Client: The target is a HAD family hydrolase from Sulfolobales: MKYAVWIDGVILKIDLTDILYNIYKGTPITDIPITTETFEDWKELLNIRDEIYLLSPYDEKTTKEIVNKLELNFPFISNNGKTKPSKAPYEELFRRTNWDPLNVITIGSSPLDLLSARFYDSRIKVVCIERFRDCSRYSPYLISKDMSSLINSLRRLRKI

The starting minibinder is: MSEEELYRFIRRARRILRMQFNEHPDLDDNAVDDLIIFFEDFFLDKADDLSEEQRQEFREFLEELKEELKQEVKERKNQ

This is the structural model for those sequences.
């Protein structure tokens, strides 16, 4: 399997849903809030041995600073003008990686993450970590309360 | 909310949803379903002054729009 992982709401302790959707609708918002505060269990992500690409709602400079501070040794897709719920992050991901959407699991915490992936290709397996929001209405591939439960579920399903 | 305010609320929602649909010309029926669910959650969650009758009117609007968009998806595939 190949893994596309959003940094916000999965690793970083921040819910950007309302702000990013307002930007997407054309509301003039110039600054997206930034944090480097992480969830206590985020490092359980490192139990994934398969390829990981990070997805970030932030521009390249900000994403690089965050990735460096957290010592994340993964490639990343940054915001180049459009981000979730637009399909643009997945367009760039698949263009760079040449991955098959049928072999991709994407990990997010927001309805925007699910919409973004499914606007690109509805066959992408979307996992939702319920850090901030209930994902159940969108019927994701998996719902987990935290990273430890997510990793356990992926092992049980033979995905990792 | 007054009847006129509800009309403007629905018209704004239709415009935004139409823009979002047009940006993604290759959506399938499942993606339309997700879009409508998100719209319902996003707009109704922030609209505290809607009566239950007005909330139901908005949901009926969304069901009608969902059917319109799915018909457009079908027409796009036939071109």
């Amino acid at each position: 399997m190949k893994y596309a992982v959003w940094i916000d709401g999965v690793i970083l302790k921040i819910d950007l849903t309302d702000i990013l959707y307002n930007i997407y609708k054309g509301t003039p918002i110039t600054d997206i809030p930034i944090t480097t505060e992480t969830f206590e269990d985020w490092k359980e992500l490192l139990n994934i041995r398969d390829e990981i690409y990070l997805l970030s709602p932030y521009d390249e400079k900000t994403t690089k600073e965050i990735v460096n501070k957290l010592e994340l040794n993964f490639p990343f897709i940054s915001n180049n003008g459009k981000t979730k719920p637009s399909k643009a992050p997945y367009e760039e991901l698949f263009r760079r990686t040449n991955w098959d959407p049928l072999n991709v699991i994407t990990i997010g915490s927001s309805p925007l993450d699910l919409l973004s992936a499914r606007f690109y290709d509805s066959r992408i397996k979307v996992v939702c970590i319920e850090r901030f929001r209930d994902c159940s209405r969108y019927s994701p591939y998996l719902i987990s309360k935290d990273m430890s439960s997510l990793i356990n579920s992926l092992r049980r399903l033979r995905k990792i | 909310m007054s009847e006129e305010e509800l009309y403007r609320f629905i018209r704004r929602a239709r415009r935004i949803l139409r823009m979002q649909f047009n940006e993604h010309p290759d959506l399938d029926d499942n993606a339309v379903d997700d879009l409508i669910i998100f719209f319902e959650d996003f707009f109704l969650d922030k609209a505290d002054d809607l009566s239950e009758e007005q909330r139901q009117e908005f949901r009926e609007f969304l069901e009608e729009l969902k059917e319109e968009l799915k018909q457009e998806v079908k027409e796009r595939k036939n071109q």

Consultant: Every structure and effect here comes from computational prediction, with no binding measured.

Client: What does D28V/I37V/F39Y do to the binder?

Consultant: Predicted affinity decreases. Binder D28 originally hydrogen-bonds to target S122, I37 rests against target R137 and Y138, and F39 grazes target Y21. Valine cannot make that hydrogen bond, but the mutant has no reliable placement, so the cause is uncertain. The starting design remains the baseline.

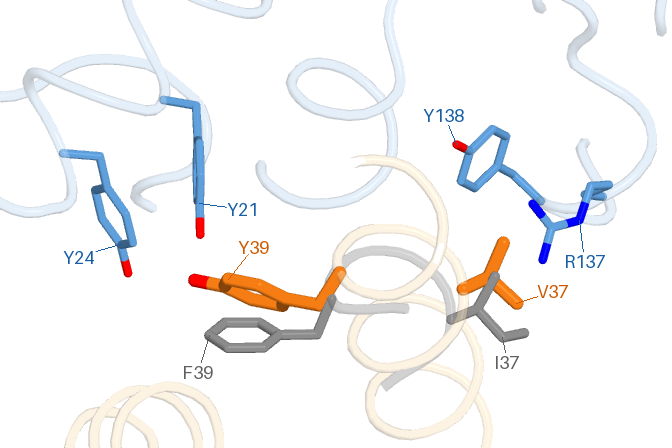
I37V and F39Y near target Y21, Y24, R137 and Y138, with old side chains gray, new ones orange and target residues blue. Dashes in these pictures mark polar contacts in a single prediction; some don't hold up in repeat predictions, and the text doesn't count them.

Client: How about D34N?

Consultant: Predicted affinity holds level. In the binder's second helix, a salt bridge to target R118 becomes a hydrogen bond, with added packing against target R118 and Y138. The charge seems dispensable, but the baseline stays.

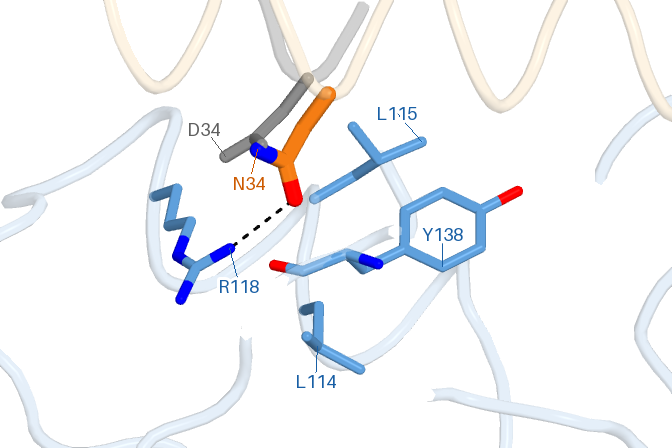
D34N beside target L115, R118 and Y138.

Client: And R12N/D34Q?

Consultant: That gives a predicted gain and becomes the baseline. R12N takes a positive charge in the first helix away from target K25, while binder Q34 makes the same contacts as asparagine did. Since D34N changes little, relief of repulsion is a plausible explanation, though neither mutation is tested alone.

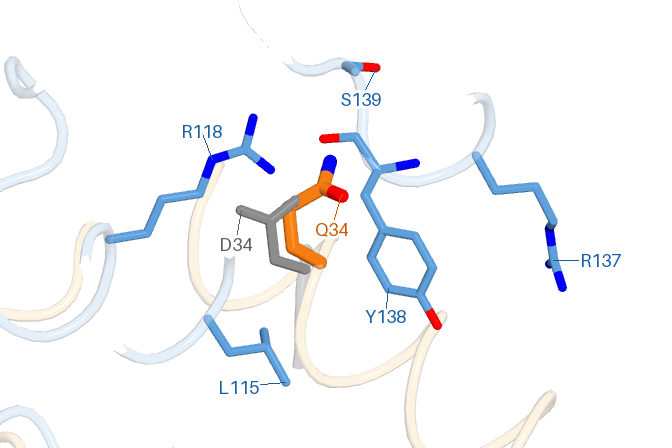
D34Q beside target R118, R137 and Y138.

Client: What happens with L27Y/L35T/F38R?

Consultant: A large predicted loss, so we discard it. In the baseline, both leucines touch target F119, and binder F38 nestles among target Y21, P111, L112, L115 and Y138. A charged arginine probably suits that hydrophobic patch poorly, but three residues change and the mutant's position is uncertain.

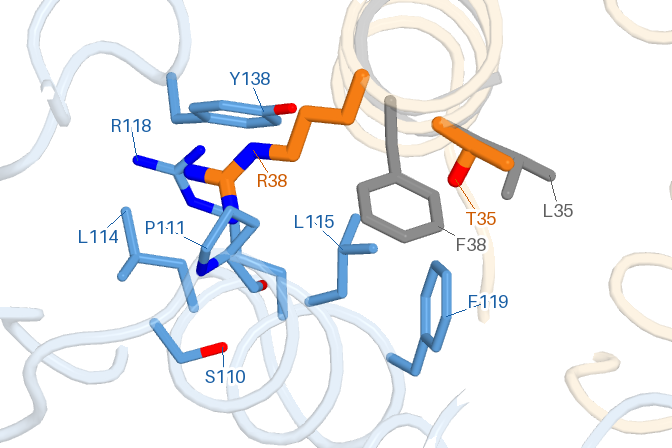
F38R and L35T laid onto the earlier pose, near target P111, L115, F119 and Y138.

Client: What about H24T/F38M?

Consultant: Predicted affinity falls, and the baseline stands. Binder H24, in a loop, hydrogen-bonds to the backbone of target K87 and touches target F119. Methionine at 38 keeps the hydrophobic character but lacks the broad ring. With no trustworthy pose, either mutation could be responsible.

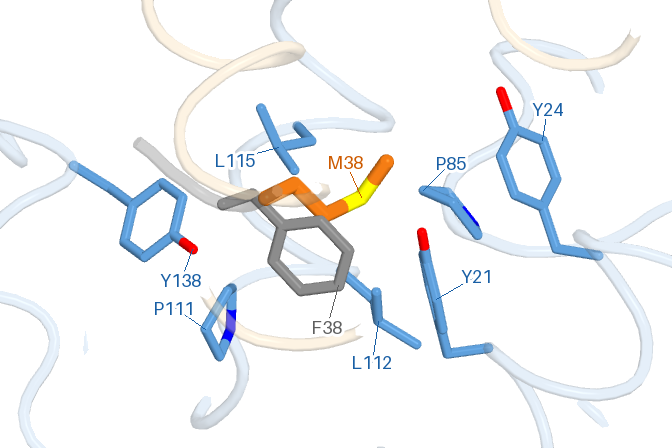
F38M among target Y21, P111, L112, L115 and Y138.

Client: And I37A?

Consultant: The predicted loss is large, so isoleucine stays. Its contact with target R137 and Y138 presumably helps anchor this baseline, and alanine offers much less surface. The mutant cannot be placed reliably.

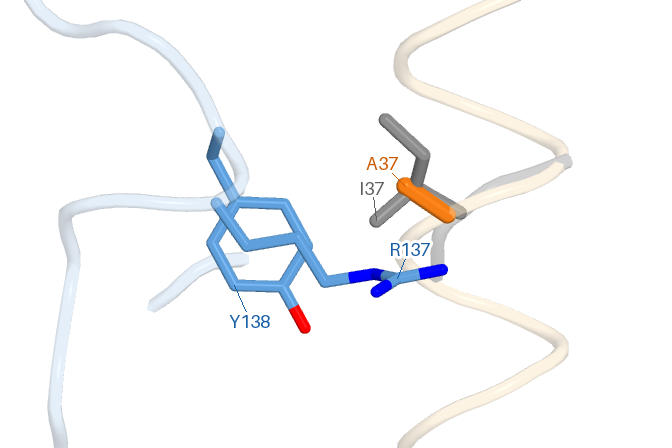
I37A beside target R137 and Y138.

Client: What does Q34L do?

Consultant: Essentially nothing to predicted affinity, and we keep glutamine. Leucine gives up the hydrogen bond to target R118 but still lies against target R118 and Y138, suggesting that this position tolerates varied chemistry.

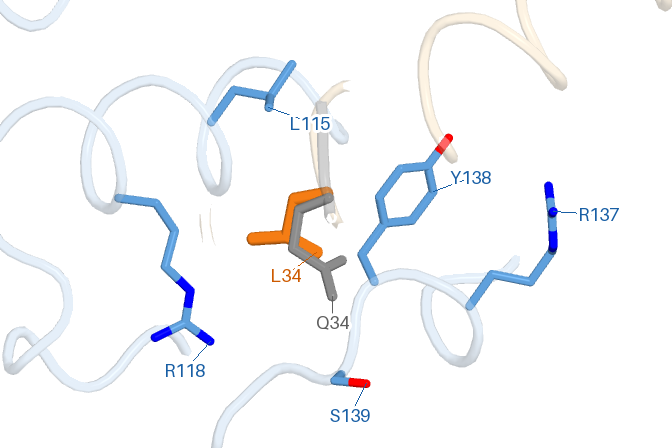
Q34L beside target R118, R137 and Y138.

Client: How does Q20S/P25K fare?

Consultant: It brings a predicted loss and is dropped. Binder Q20 hydrogen-bonds to target Y21 and touches target Y24 and F119, which serine may be too short to reach. P25K also puts a positive charge where proline brushes target K87. Both explanations are tentative, as the pose is unresolved.

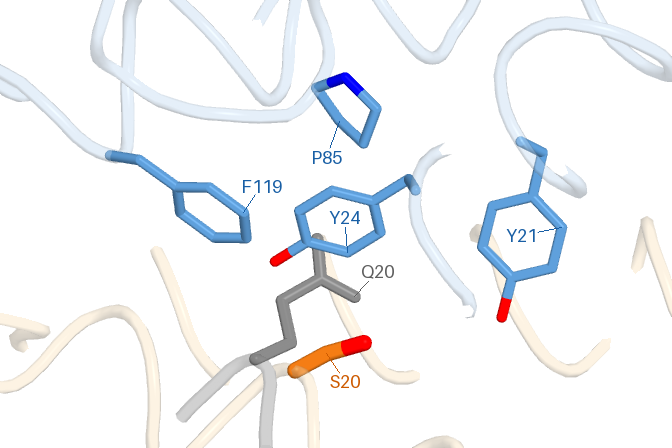
Q20S near target Y21, Y24 and F119.

Client: And H24T/F42M?

Consultant: Predicted affinity increases, giving a new baseline. Binder T24 retains contact with target F119 but lets go of target K87. Binder M42 keeps phenylalanine's contacts with target Y21 and K25 and adds target Y24. The binder shifts, and its Q20 hydrogen bond moves from target Y21 to Y24. Flexible methionine may allow that fit, and H24T's success here casts suspicion on F38M in the earlier pair.

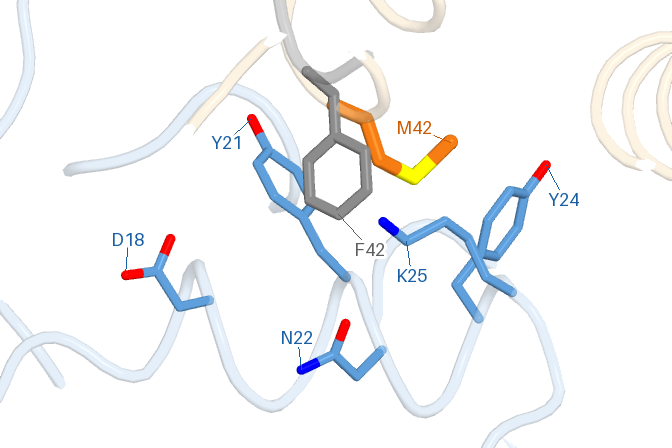
F42M near target Y21, Y24 and K25.

Client: What about F9N/I16V/F43E?

Consultant: A predicted gain, and all three carry forward. Binder F43 merely leans on target K25, whereas glutamate forms a salt bridge with it and hydrogen-bonds to target Y21. That charge pairing may drive the gain, though it is not isolated. Binder V16 preserves contact with target Y24 and K25, and position 9 has no lasting contact before or after.

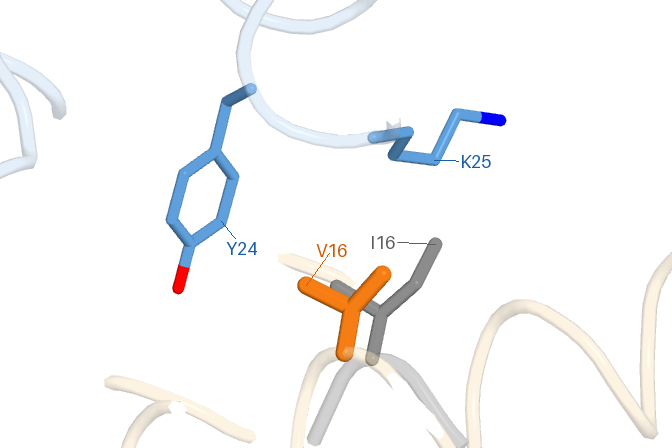
I16V beside target Y24 and K25.

Client: And E23D?

Consultant: Predicted affinity is about the same, so glutamate stays. The shorter side chain loses its salt bridge with target K82, while its backbone hydrogen-bonds to target K87, apparently an even exchange.

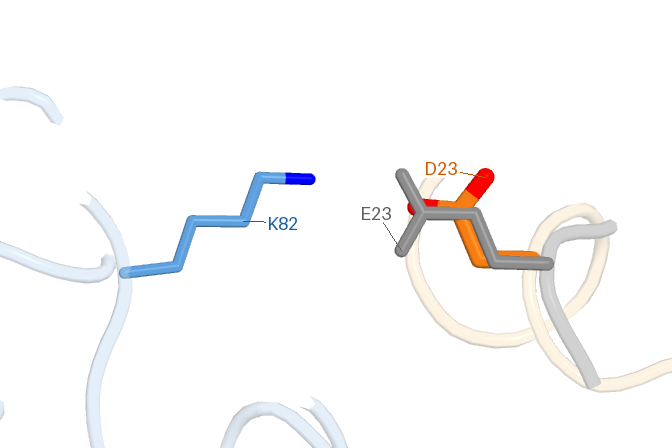
E23D near target K82.

Client: What comes of F38Y/F39M/D41E?

Consultant: Predicted affinity decreases sharply, leaving the baseline in place. Tyrosine adds a hydroxyl at the hydrophobic patch, and F39M removes a ring lying against target Y21 and Y24. D41E lengthens an acid that pairs with target R137 and hydrogen-bonds to target Y138. Any could contribute, and no dependable pose emerges.

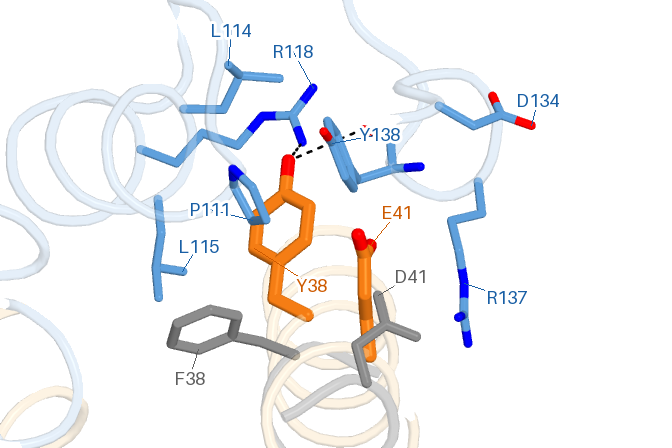
F38Y and D41E near target P111, L115, R137 and Y138.

Client: How about L6F?

Consultant: We get a predicted gain and keep it. Neither side chain at this first-helix position makes persistent contact with the target. Binder N9 acquires a hydrogen bond to target K25, so the effect may be indirect.

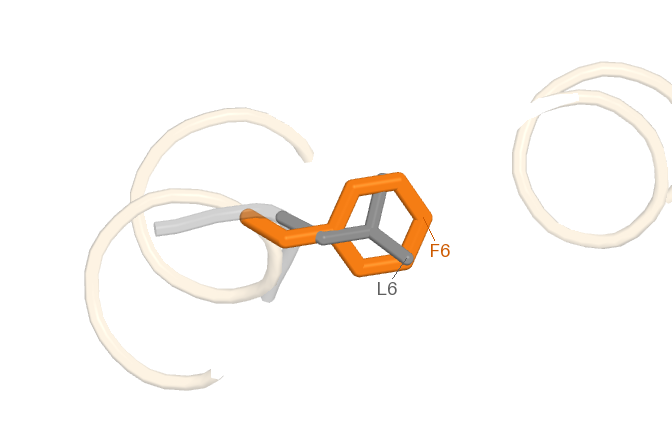
L6F, with no target residue close enough to draw.

Client: And I37A/D41E/L65I?

Consultant: Predicted affinity rises, making this the baseline. Binder A37 only grazes target R137 and Y138. Binder E41 keeps the hydrogen bond to target Y138 but switches its salt bridge from target R137 to R133, and binder L35 now reaches target L115. Position 65, in the third helix, stays off the interface. I37A alone gives a large predicted loss on an earlier baseline, so its effect seems to depend on context, perhaps including the longer acid at 41.

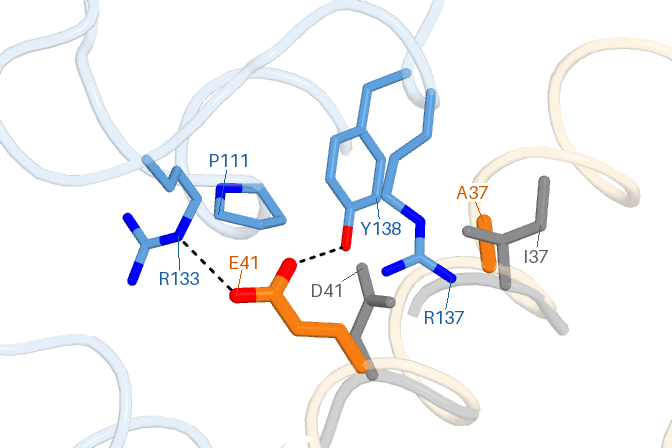
D41E and I37A near target R133, R137 and Y138.

Client: What does Q20L/D26E do?

Consultant: It causes a large predicted loss and is set aside. Binder L20 touches target Y24 and F119 but cannot make glutamine's hydrogen bond to that tyrosine. D26E loses a faint contact with target F119, and binder N9 and N12 lose hydrogen bonds to target K25. Together with Q20S, this hints that position 20 needs both reach and polarity, though neither mutation is isolated.

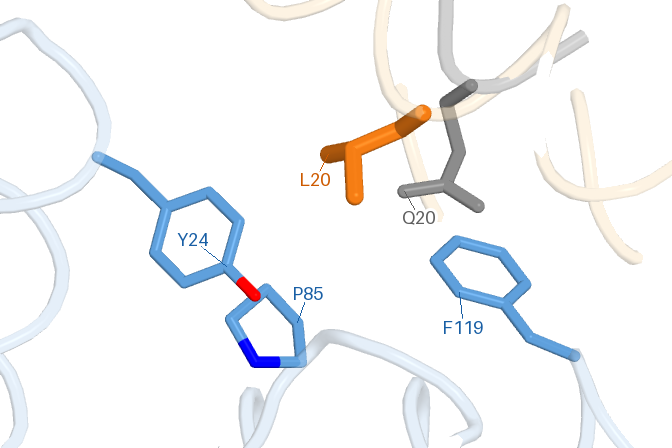
Q20L near target Y24, P85 and F119.

Client: And R15Q/F38M/F39L?

Consultant: Predicted affinity drops steeply, so the baseline holds. Binder Q15 loses arginine's hydrogen bond to the backbone of target K25. Binder M38 keeps target Y21, P111 and L115 but loses T17 and L112, while binder L39 leaves target Y24 and scarcely reaches Y21. The rings likely cover this surface better, though the three effects cannot be separated.

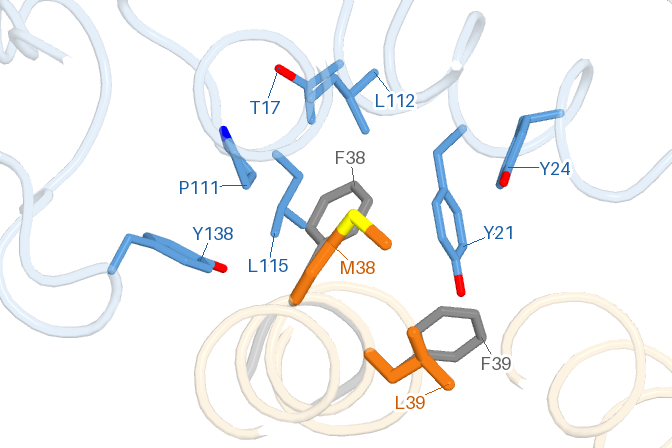
F38M and F39L near target T17, Y21, Y24, L112 and L115.

Client: Which design comes out best?

Consultant: The baseline reached with I37A/D41E/L65I, which has a confidently modelled interface and a large predicted gain over the start. Its sequence is: MSEEEFYRNIRNARRVLRMQFNETPDLDDNAVDQLIAFFEEMELDKADDLSEEQRQEFREFLEEIKEELKQEVKERKNQ

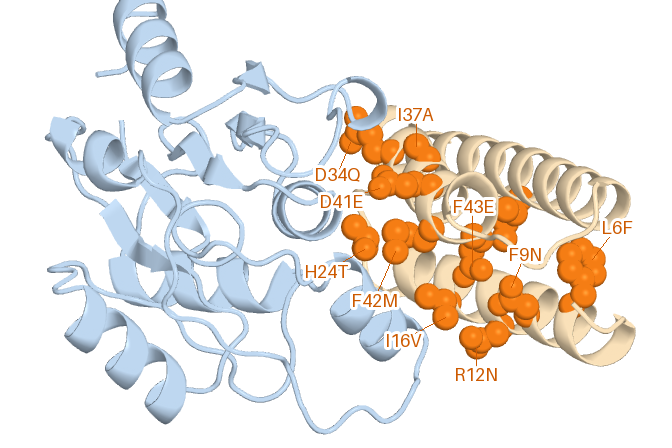
The final complex, with the target pale blue, the binder pale orange and side chains that differ from the start as orange spheres.

Client: What does this target want from a binder?

Consultant: The predictions favor a hydrophobic center: binder F38 against target Y21, P111, L112 and L115, supported by binder L35, F39 and M42, with binder T24 and L27 beside target F119. Around it they favor acids facing positive charges, with binder E40 and D45 at target R137, E41 at target R133 and E43 at target K25. Near target Y24 and K25, they favor hydrogen bonding from binder N9, N12, R15 and Q20.

Binder position 34 accepts varied side chains, position 23 takes either acid, and shrinking 37 depends on context. Arginine at 12 is probably best avoided, as is replacing Q20, F38 or F39. Every mutant altering one of those three shows a predicted loss, although always alongside other mutations.